The target was a type II toxin-antitoxin system PemK/MazF family toxin from a Gemmatimonadales bacterium.

Target sequence: MSLDRGEIYLVSPPPGKDPKRSRALVVVSRQTLCDSKADKVICAPINSEADGRSTEVAVGVEDGLKHKSVVNCDQLVLVEKSRLNNYLGSLSSKKLAVLRDALRIALDVE

Starting antibody Fv, with heavy (HC) and light (LC) chains each numbered sequentially: VH: EVQLVESGGGLVQPGGSLRLSCAASGFTLSNYFMHWVRQAPGKGLEWVGAIIPKFDYTNYADSVKGRFTISADTSKNTAYLQMNSLRAEDTAVYYCARLRINRPKHGLAYWGQGTLVTVSS VL: DIQMTQSPSSLSASVGDRVTITCRASQVINKNLAWYQQKPGKAPKLLIYAADTLQSGVPSRFSGSGSGTDFTLTISSLQPEDFATYYCQQLFQARLTFGQGTKVEIK

Folding the sequences together gives this model.
């Protein structure tokens, strides 16, 4: 099962929720974890509204979203790889660099 | 056995409308990205748009946005392409296609036979 | 959108020749690239996905290579049934785009 950091997926809500309340998530785990036998990876959710924080990454139609949106690096979630089935698109190299900085700030590292 | 069958093509005047159907068998259509790809006579392949009905997600090429609408009827396992405000440059064979699986890198492995749309005055 | 540029636009070759077709993306797409073969009056047929993985039922004389922006389709020994048009396609973004096509003709 091929999975790359920076890929954006549309993921179903939990059971018992409206199926149309899907959520877009970007894979943020390191590539070696994505390539491993581990059954889960870390993702950041994509929200339609920005708060203006340095931990947000701008994304839009060019990335496969319907509207201008933001990646929220303050709300990281653990996601089963098996739920990452509905690929929308991938962040460009430029946006991956911005994501790296946003994650560094969100997790207060280096 | 995965099969896709397009229908609904024909001759239409500029400014007219036409609805194409893509009947699917061998899989549950609502779970997959269903793509429309067209090819003008003697020309290359051009992506038109896609739907995944389960998530109410659609996306369109800039050349058709606002004029074409992709939908699905899950009870009939069928996707549709509603084409409005047709232009001569929309003349093409229209294919529906499905990814090998609903993951990156896997390509469009399943194609219908295509249906011809001719827009002429 | 991501532009896909194929080279050459057409080529003439003889049975048994080694044929190489290139495809360049306007931005990095990792290995999100597929190759298709199309014969007149037929739907395209998937040959290669993930830049270098052969689709089931496709002869081993077909191979793909590349990552990033530069990709190659190779036919190691051209057969009569290989005279067709070949397309590359990016799958890096949901708004898929195809190369212009490369027509392989009998010399």
């Amino acid at each position: 099962m091929s999975l790359d950091r920076g890929e954006i997926y549309l993921v179903s809500p939990p059971p018992g929720k409206d199926p149309k309340r899907s959520r877009a998530l970007v894979v943020v785990s390191r590539q070696t974890l994505c390539d491993s036998k581990a059954d889960k990876v870390i993702c950041a959710p994509i929200n339609s509204e920005a708060d203006g924080r340095s931990t947000e990454v701008a994304v839009g139609v060019e990335d496969g979203l319907k509207h201008k949106s933001v990646v929220n690096c303050d709300q990281l979630v653990l996601v089963e790889k098996s739920r990452l089935n509905n690929y929308l698109g991938s962040l460009s190299s430029k946006k991956l660099a911005v994501l790296r900085d946003a994650l560094r700030i969100a997790l207060d590292v280096e | 056995e995965v099969q896709l069958v397009e229908s609904g093509g024909g001759l239409v005047q500029p400014g007219g409308s036409l609805r194409l159907s893509c009947a699917a068998s061998g899989f549950t259509l609502s779970n997959y990205f269903m793509h429309w790809v067209r090819q003008a006579p003697g020309k290359g392949l051009e992506w038109v748009g896609a739907i995944i009905p389960k998530f109410d997600y659609t996306n369109y090429a800039d050349s058709v946005k606002g004029r074409f609408t992709i939908s699905a009827d899950t009870s009939k396992n069928t996707a549709y392409l509603q084409m409005n405000s047709l232009r001569a440059e929309d003349t093409a064979v229209y294919y529906c296609a499905r990814l090998r699986i609903n993951r990156p890198k896997h390509g469009l492995a399943y194609w219908g036979q295509g249906t011809l749309v001719t827009v002429s005055s | 959108d991501i532009q896909m540029t194929q080279s050459p636009s057409s080529l003439s070759a003889s049975v048994g020749d080694r044929v190489t077709i290139t495809c360049r993306a306007s931005q990095v797409i990792n290995k999100n690239l597929a190759w298709y073969q199309q014969k007149p009056g037929k739907a395209p047929k998937l040959l290669i996905y993930a830049a270098d993985t052969l689709q089931s039922g496709v002869p081993s004389r077909f191979s793909g290579s590349g990552s990033g922006t530069d990709f190659t389709l190779t036919i190691s020994s051209l057969q009569p049934e290989d005279f067709a048009t070949y397309y590359c396609q990016q799958l890096f973004q949901a708004r898929l785009t195809f190369g212009q096509g490369t027509k392989v003709e009998i010399k």

All structures and outcomes described here were predicted by computer, and none was measured in an experiment.

The first mutant combined HC N59R with LC Q93L. HC N59 had no steady partner, while LC Q93 lay against target E62 and hydrogen-bonded to its backbone. The pair came out ahead in the prediction and became the parent, the design on which further replacements were made. The arginine bonded to the backbone of target G64 and L65 and rested on K66, and the leucine traded a hydrogen bond for packing against target E62, D63 and G89. Either gain could have been responsible.

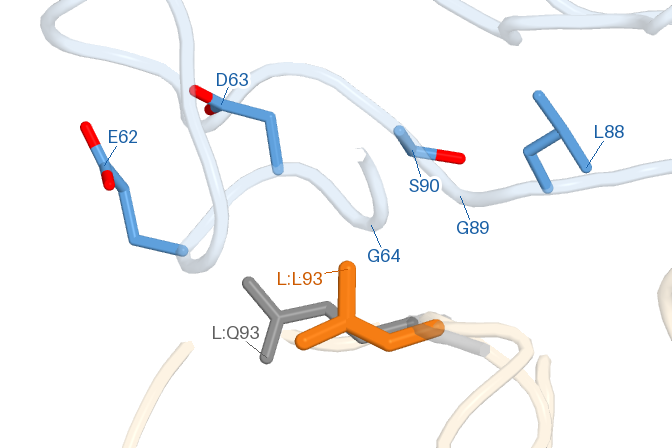
LC Q93L beside target E62, D63 and G89, with the old side chain gray, the new one orange and target residues blue. Here and below, any dashes link polar atoms that lie close in one sampled model; the text follows the consensus of the predictions, so the two can differ.

LC L93F enlarged the leucine that lay against target E62, D63 and G89. This mutant fell behind the parent. The ring only grazed the target, and neighboring LC A94 lost its backbone hydrogen bond with target L88, suggesting that a rigid aromatic group fitted this spot less well.

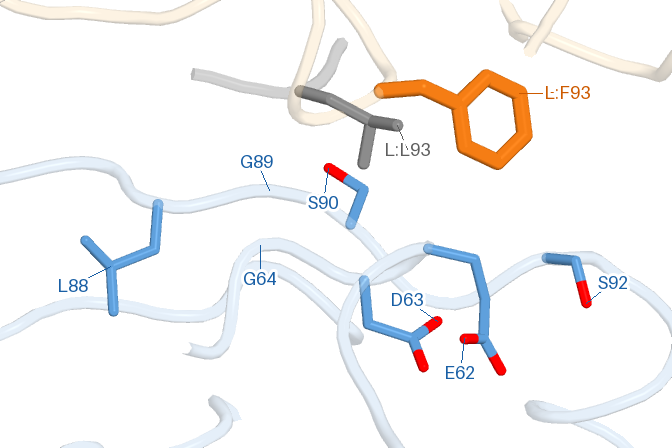
LC L93F among target E62, D63, L88 and G89.

HC I52L/N102G altered the residues touching target N86 and N85, respectively. The prediction put it about level with the parent, which was kept. Leucine preserved the contact with target N86, as might be expected of a similar side chain, while glycine only brushed the surface nearby.

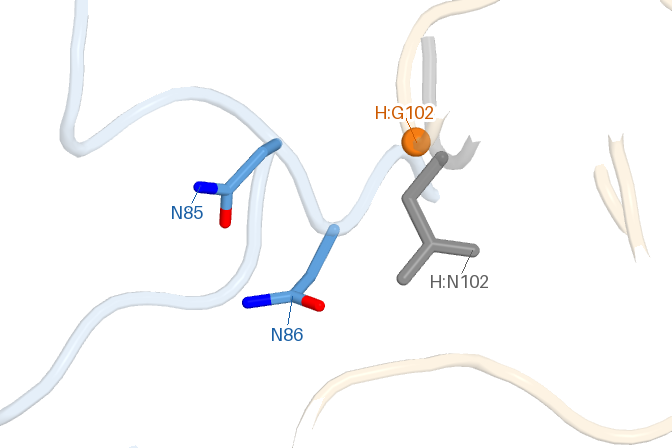
HC N102G next to target N85 and N86.

LC A94P replaced an alanine that packed against target L88 and shared a backbone hydrogen bond with it. It came out behind. Proline touched target G64 instead, and both links to L88 disappeared. Proline has no amide hydrogen to donate and restricts the backbone, which probably spoiled the pairing with this target strand.

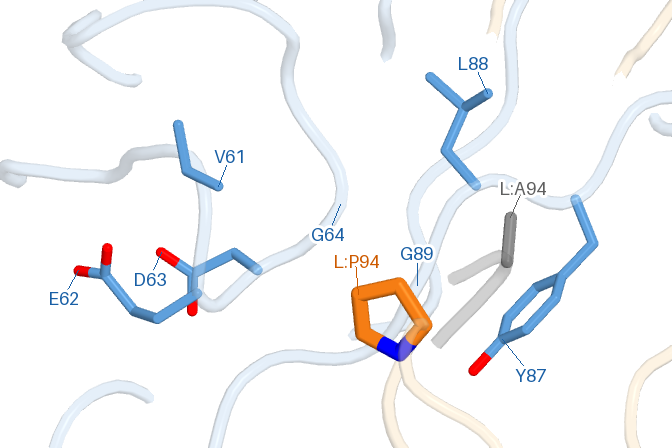
LC A94P near target G64 and L88.

In HC I52T with LC L93H, polar residues took over from the isoleucine on target N86 and the leucine on target E62, D63 and G89. The result was roughly a tie, so the parent stayed. Threonine hydrogen-bonded to target N86 and histidine to the backbone of target E62, but the binder shifted, gaining some contacts and losing others. The new bonds apparently brought no net benefit.

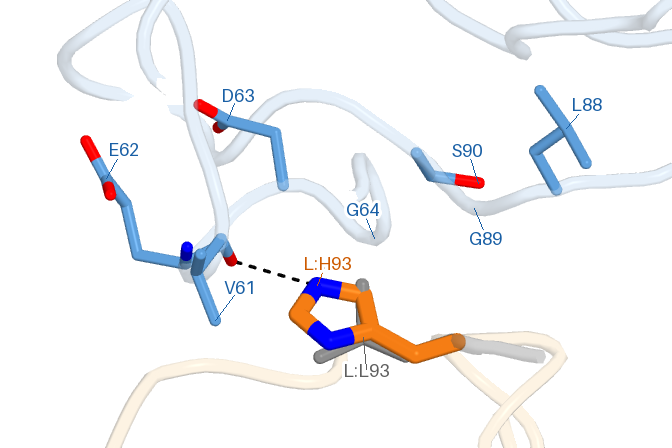
LC L93H alongside target E62, D63 and G64.

HC R59N/N102G removed the arginine that engaged target G64, L65 and K66, together with the asparagine resting on target N85. The mutant moved ahead in the prediction, and both replacements were carried forward. The restored HC N59 and the new HC G102 made only faint contacts, so the interface offered no clear explanation. Glycine may have let its loop settle more comfortably, although it had brought no advance alongside HC I52L. Evidently the arginine's hydrogen bonds were dispensable.

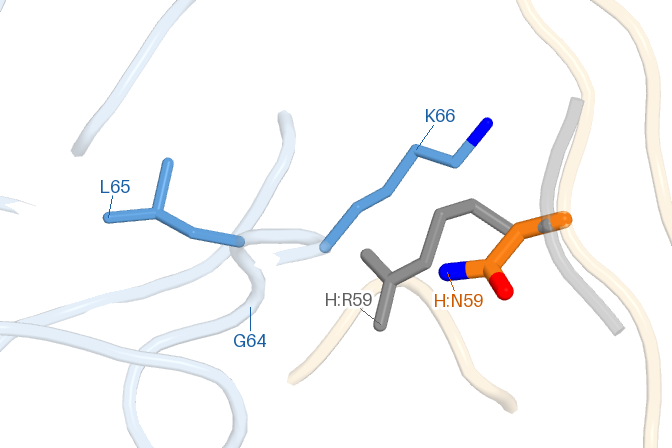
HC R59N beside target G64, L65 and K66.

HC N59F/R103T changed an asparagine that scarcely reached target K66 and an arginine bonded to the backbone of target K81 and L84. It finished about even and was not adopted. Phenylalanine found target L88, but threonine made neither hydrogen bond, and HC K105 lost its salt bridge with target D4. Gains and losses may have canceled.

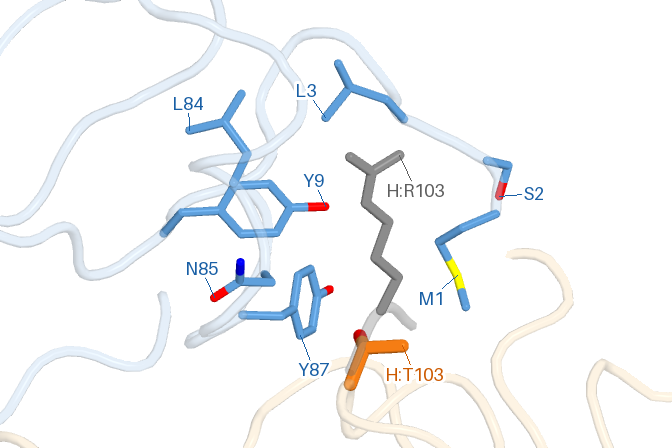
HC R103T near target L84, N85 and Y87.

HC I101G was paired with LC L93F, at positions that had touched target M1 and target E62 and D63, respectively. The prediction placed this mutant behind the parent. Glycine had no lasting contact, and phenylalanine again only skimmed the surface. Lost packing at either site could have accounted for the setback.

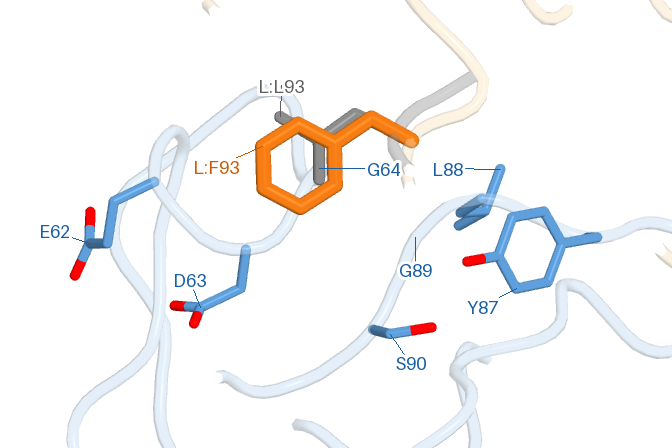
LC L93F with target E62, D63, G89 and S90.

HC Y57L replaced a tyrosine lying against target L10, K66 and L88. It came out far behind, and the antibody could no longer be placed on the target with confidence. Although leucine is hydrophobic, it probably lacked the reach and flat face needed to span two leucines and a lysine.

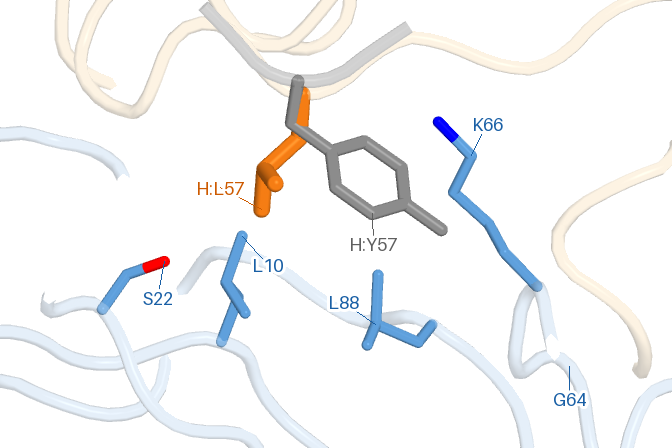
HC Y57L laid onto the parent's pose, near target L10, K66 and L88.

HC F33Y/I52N added a hydroxyl to the ring on target L88 and put an amide in place of the isoleucine on target N86. This mutant trailed by a wide margin, with no reliable arrangement of the complex. Burying polar groups may have been costly, but HC I52T had been tolerated in another pair, so polarity at that position was not a sufficient explanation.

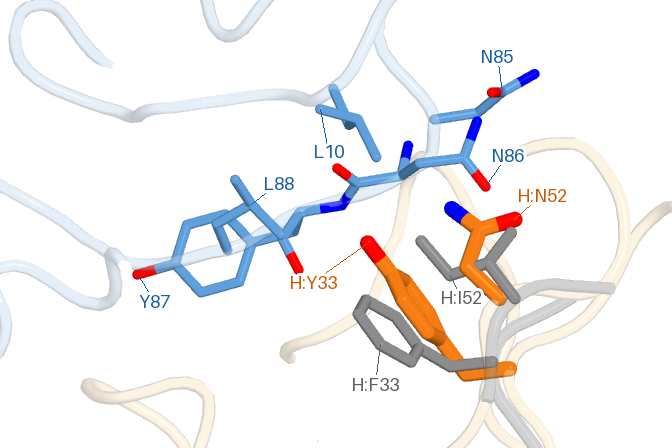
HC F33Y/I52N superimposed on the parent's pose, by target N86 and L88.

HC F55G/Y57V removed two rings, the first covering target L10, V11, S12, S22 and N86, and the second target L10, K66 and L88. The prediction left it far behind. No dependable binding geometry emerged, plausibly because so much packing around target L10 was removed at once.

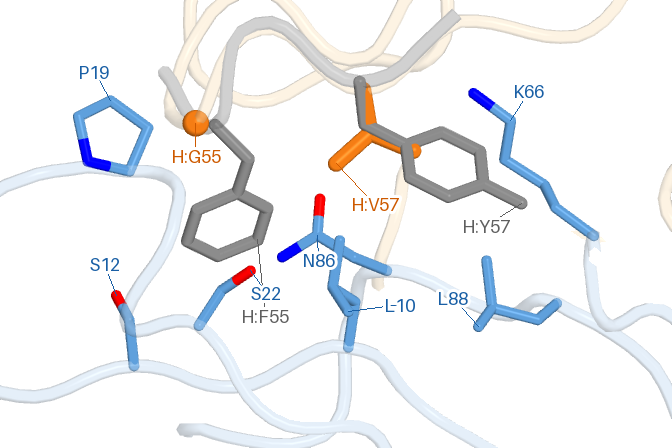
HC F55G/Y57V laid onto the parent's pose, around target L10, S22 and L88.

HC F55S changed only the ring that stretched across target L10, V11, S12, S22 and N86. It too landed far behind, and its position on the target was uncertain. A small polar side chain, with no other change to compensate, seemed unable to stand in for that broad contact.

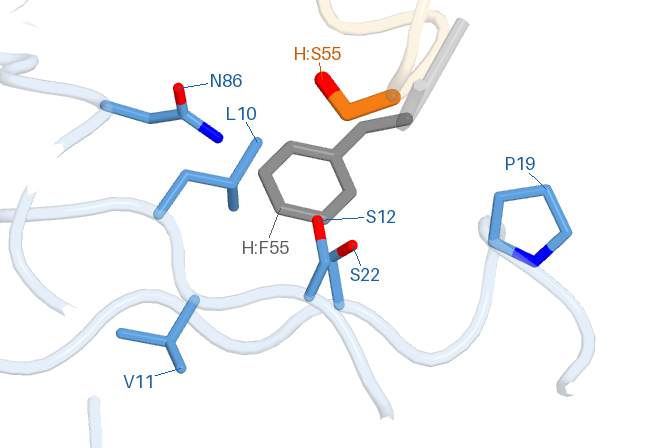
HC F55S facing target L10, V11, S12, S22 and N86.

HC I52A/P104V shortened the isoleucine on target N86 and replaced the proline on target E7 and Y87. The parent stayed far ahead. The mutant gave no trustworthy complex to inspect. Reduced packing or the loss of proline's hold on the loop shape could have been to blame, and the pair did not separate them.

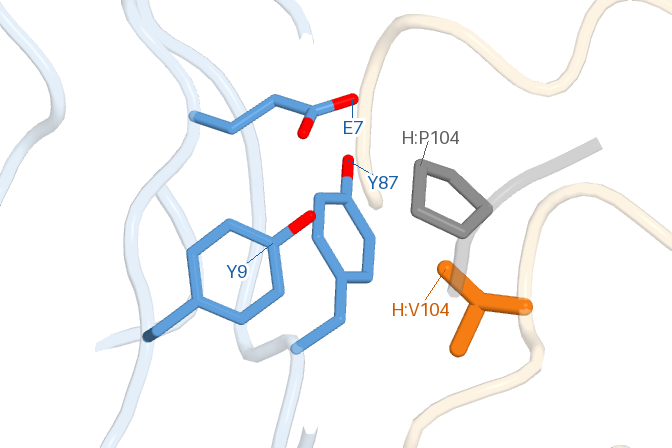
HC P104V beside target E7, Y9 and Y87.

LC A94G took the methyl group from the alanine that both touched target L88 and paired with its backbone. This mutant came out ahead and became the parent. Glycine kept the hydrogen bond, while HC F33 gained contact with target N86 and LC F92 with target L91. A smaller, more flexible residue probably let its neighbors settle closer while preserving the backbone pairing that proline had broken.

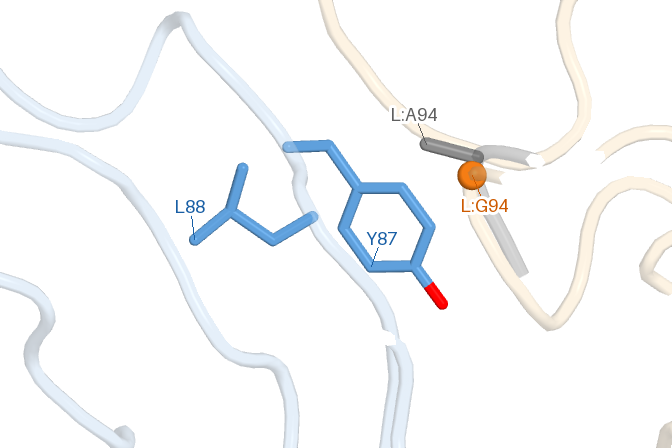
LC A94G next to target Y87 and L88.

HC G102N with LC L93F changed a glycine in light contact with target Y9 and N85 through Y87, and the leucine on target E62 and D63. It dropped far behind in the prediction. Yet asparagine hydrogen-bonded to target N86, and phenylalanine retained both of leucine's partners. HC F55 lost target V11 and HC R103 lost its bond to target K81, but the contacts hardly explained so large a fall.

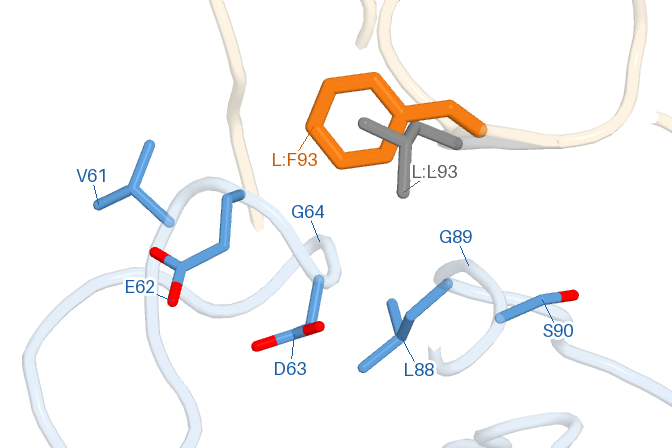
LC L93F by target E62, D63 and G64.

LC F92H/L93F altered adjacent residues, the phenylalanine on target S90 and L91 and the leucine on target E62 and D63. This pair also came out far behind. Histidine kept the backbone bonds to target Y87 and S90 but lost L91, the new phenylalanine made only glancing contacts, and LC G94 no longer bonded to target L88. Together they seemed to loosen the loop's fit along the target strand.

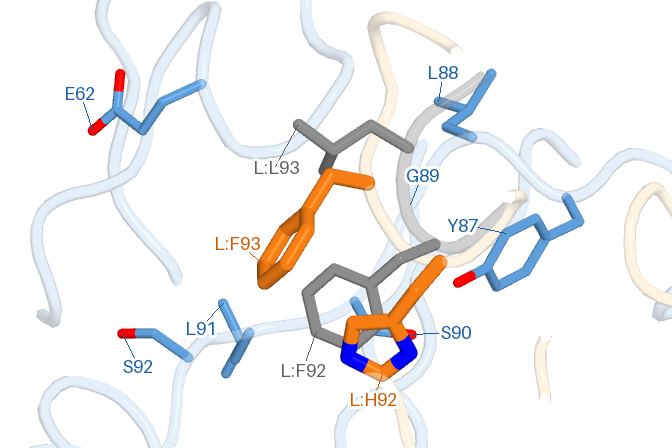
LC F92H/L93F along target E62, L88, S90 and L91.

HC F55T/G102R replaced the ring spanning target L10, V11, S12, S22 and N86, and the glycine hovering near target N85. The prediction was about unchanged, and the parent was retained. Threonine held only target L10, arginine leaned on target N85, HC K54 reached target P19, and HC D56 formed a salt bridge with target K20. These additions, perhaps helped by the methyl group that serine lacks, may have made up for the missing ring.

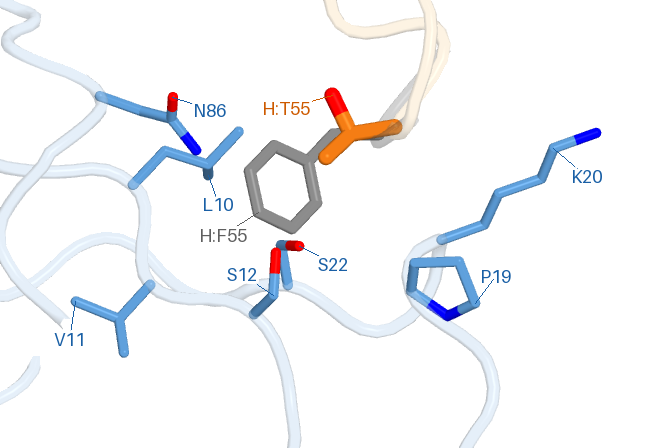
HC F55T near target L10, P19 and K20.

The best design overall was the parent established by LC A94G. It carried HC N102G and LC Q93L/A94G and came out far ahead of the starting antibody in the prediction, with moderate confidence in its modelled interface.

Final sequence: VH: EVQLVESGGGLVQPGGSLRLSCAASGFTLSNYFMHWVRQAPGKGLEWVGAIIPKFDYTNYADSVKGRFTISADTSKNTAYLQMNSLRAEDTAVYYCARLRIGRPKHGLAYWGQGTLVTVSS VL: DIQMTQSPSSLSASVGDRVTITCRASQVINKNLAWYQQKPGKAPKLLIYAADTLQSGVPSRFSGSGSGTDFTLTISSLQPEDFATYYCQQLFLGRLTFGQGTKVEIK

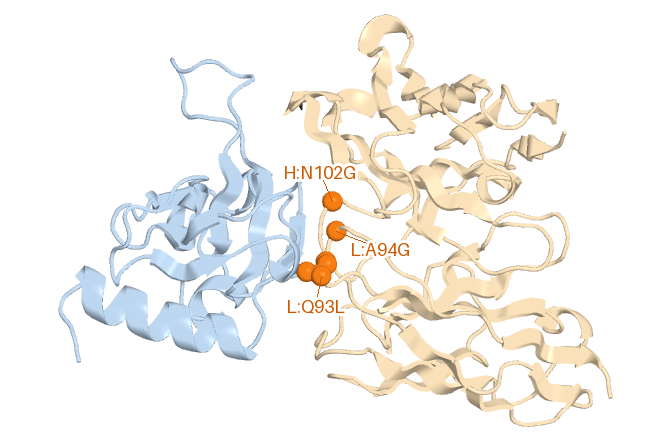
The final complex, with the target pale blue, the binder pale orange and side chains that differ from the start as orange spheres.

The predictions favored a binder that covered target L10, N86 and L88 with the rings of HC F33, F55 and Y57 and a medium-sized residue at HC 52. They also favored backbone pairing with target Y87, L88 and S90, supported by phenylalanine at LC 92 and glycine at LC 94, with leucine at LC 93 against target E62 and D63. In the best design, glycine at HC 102 preceded three residues that held another patch: HC R103 bonded to the target backbone, HC P104 lay against target E7 and Y87, and HC K105 paired with the charge of target D4.

The clearest replacements to avoid, each tested alone, were HC Y57L, HC F55S, LC A94P and LC L93F, and every mutant containing LC L93F came out behind. HC F33Y/I52N and HC I52A/P104V were strongly disfavored as pairs, and loss of the HC F55 ring was tolerated only in HC F55T/G102R. Extra side-chain hydrogen bonds were an unreliable guide to predicted binding, which seemed to depend more on preserving aromatic packing and letting the LC backbone lie close along the target strand.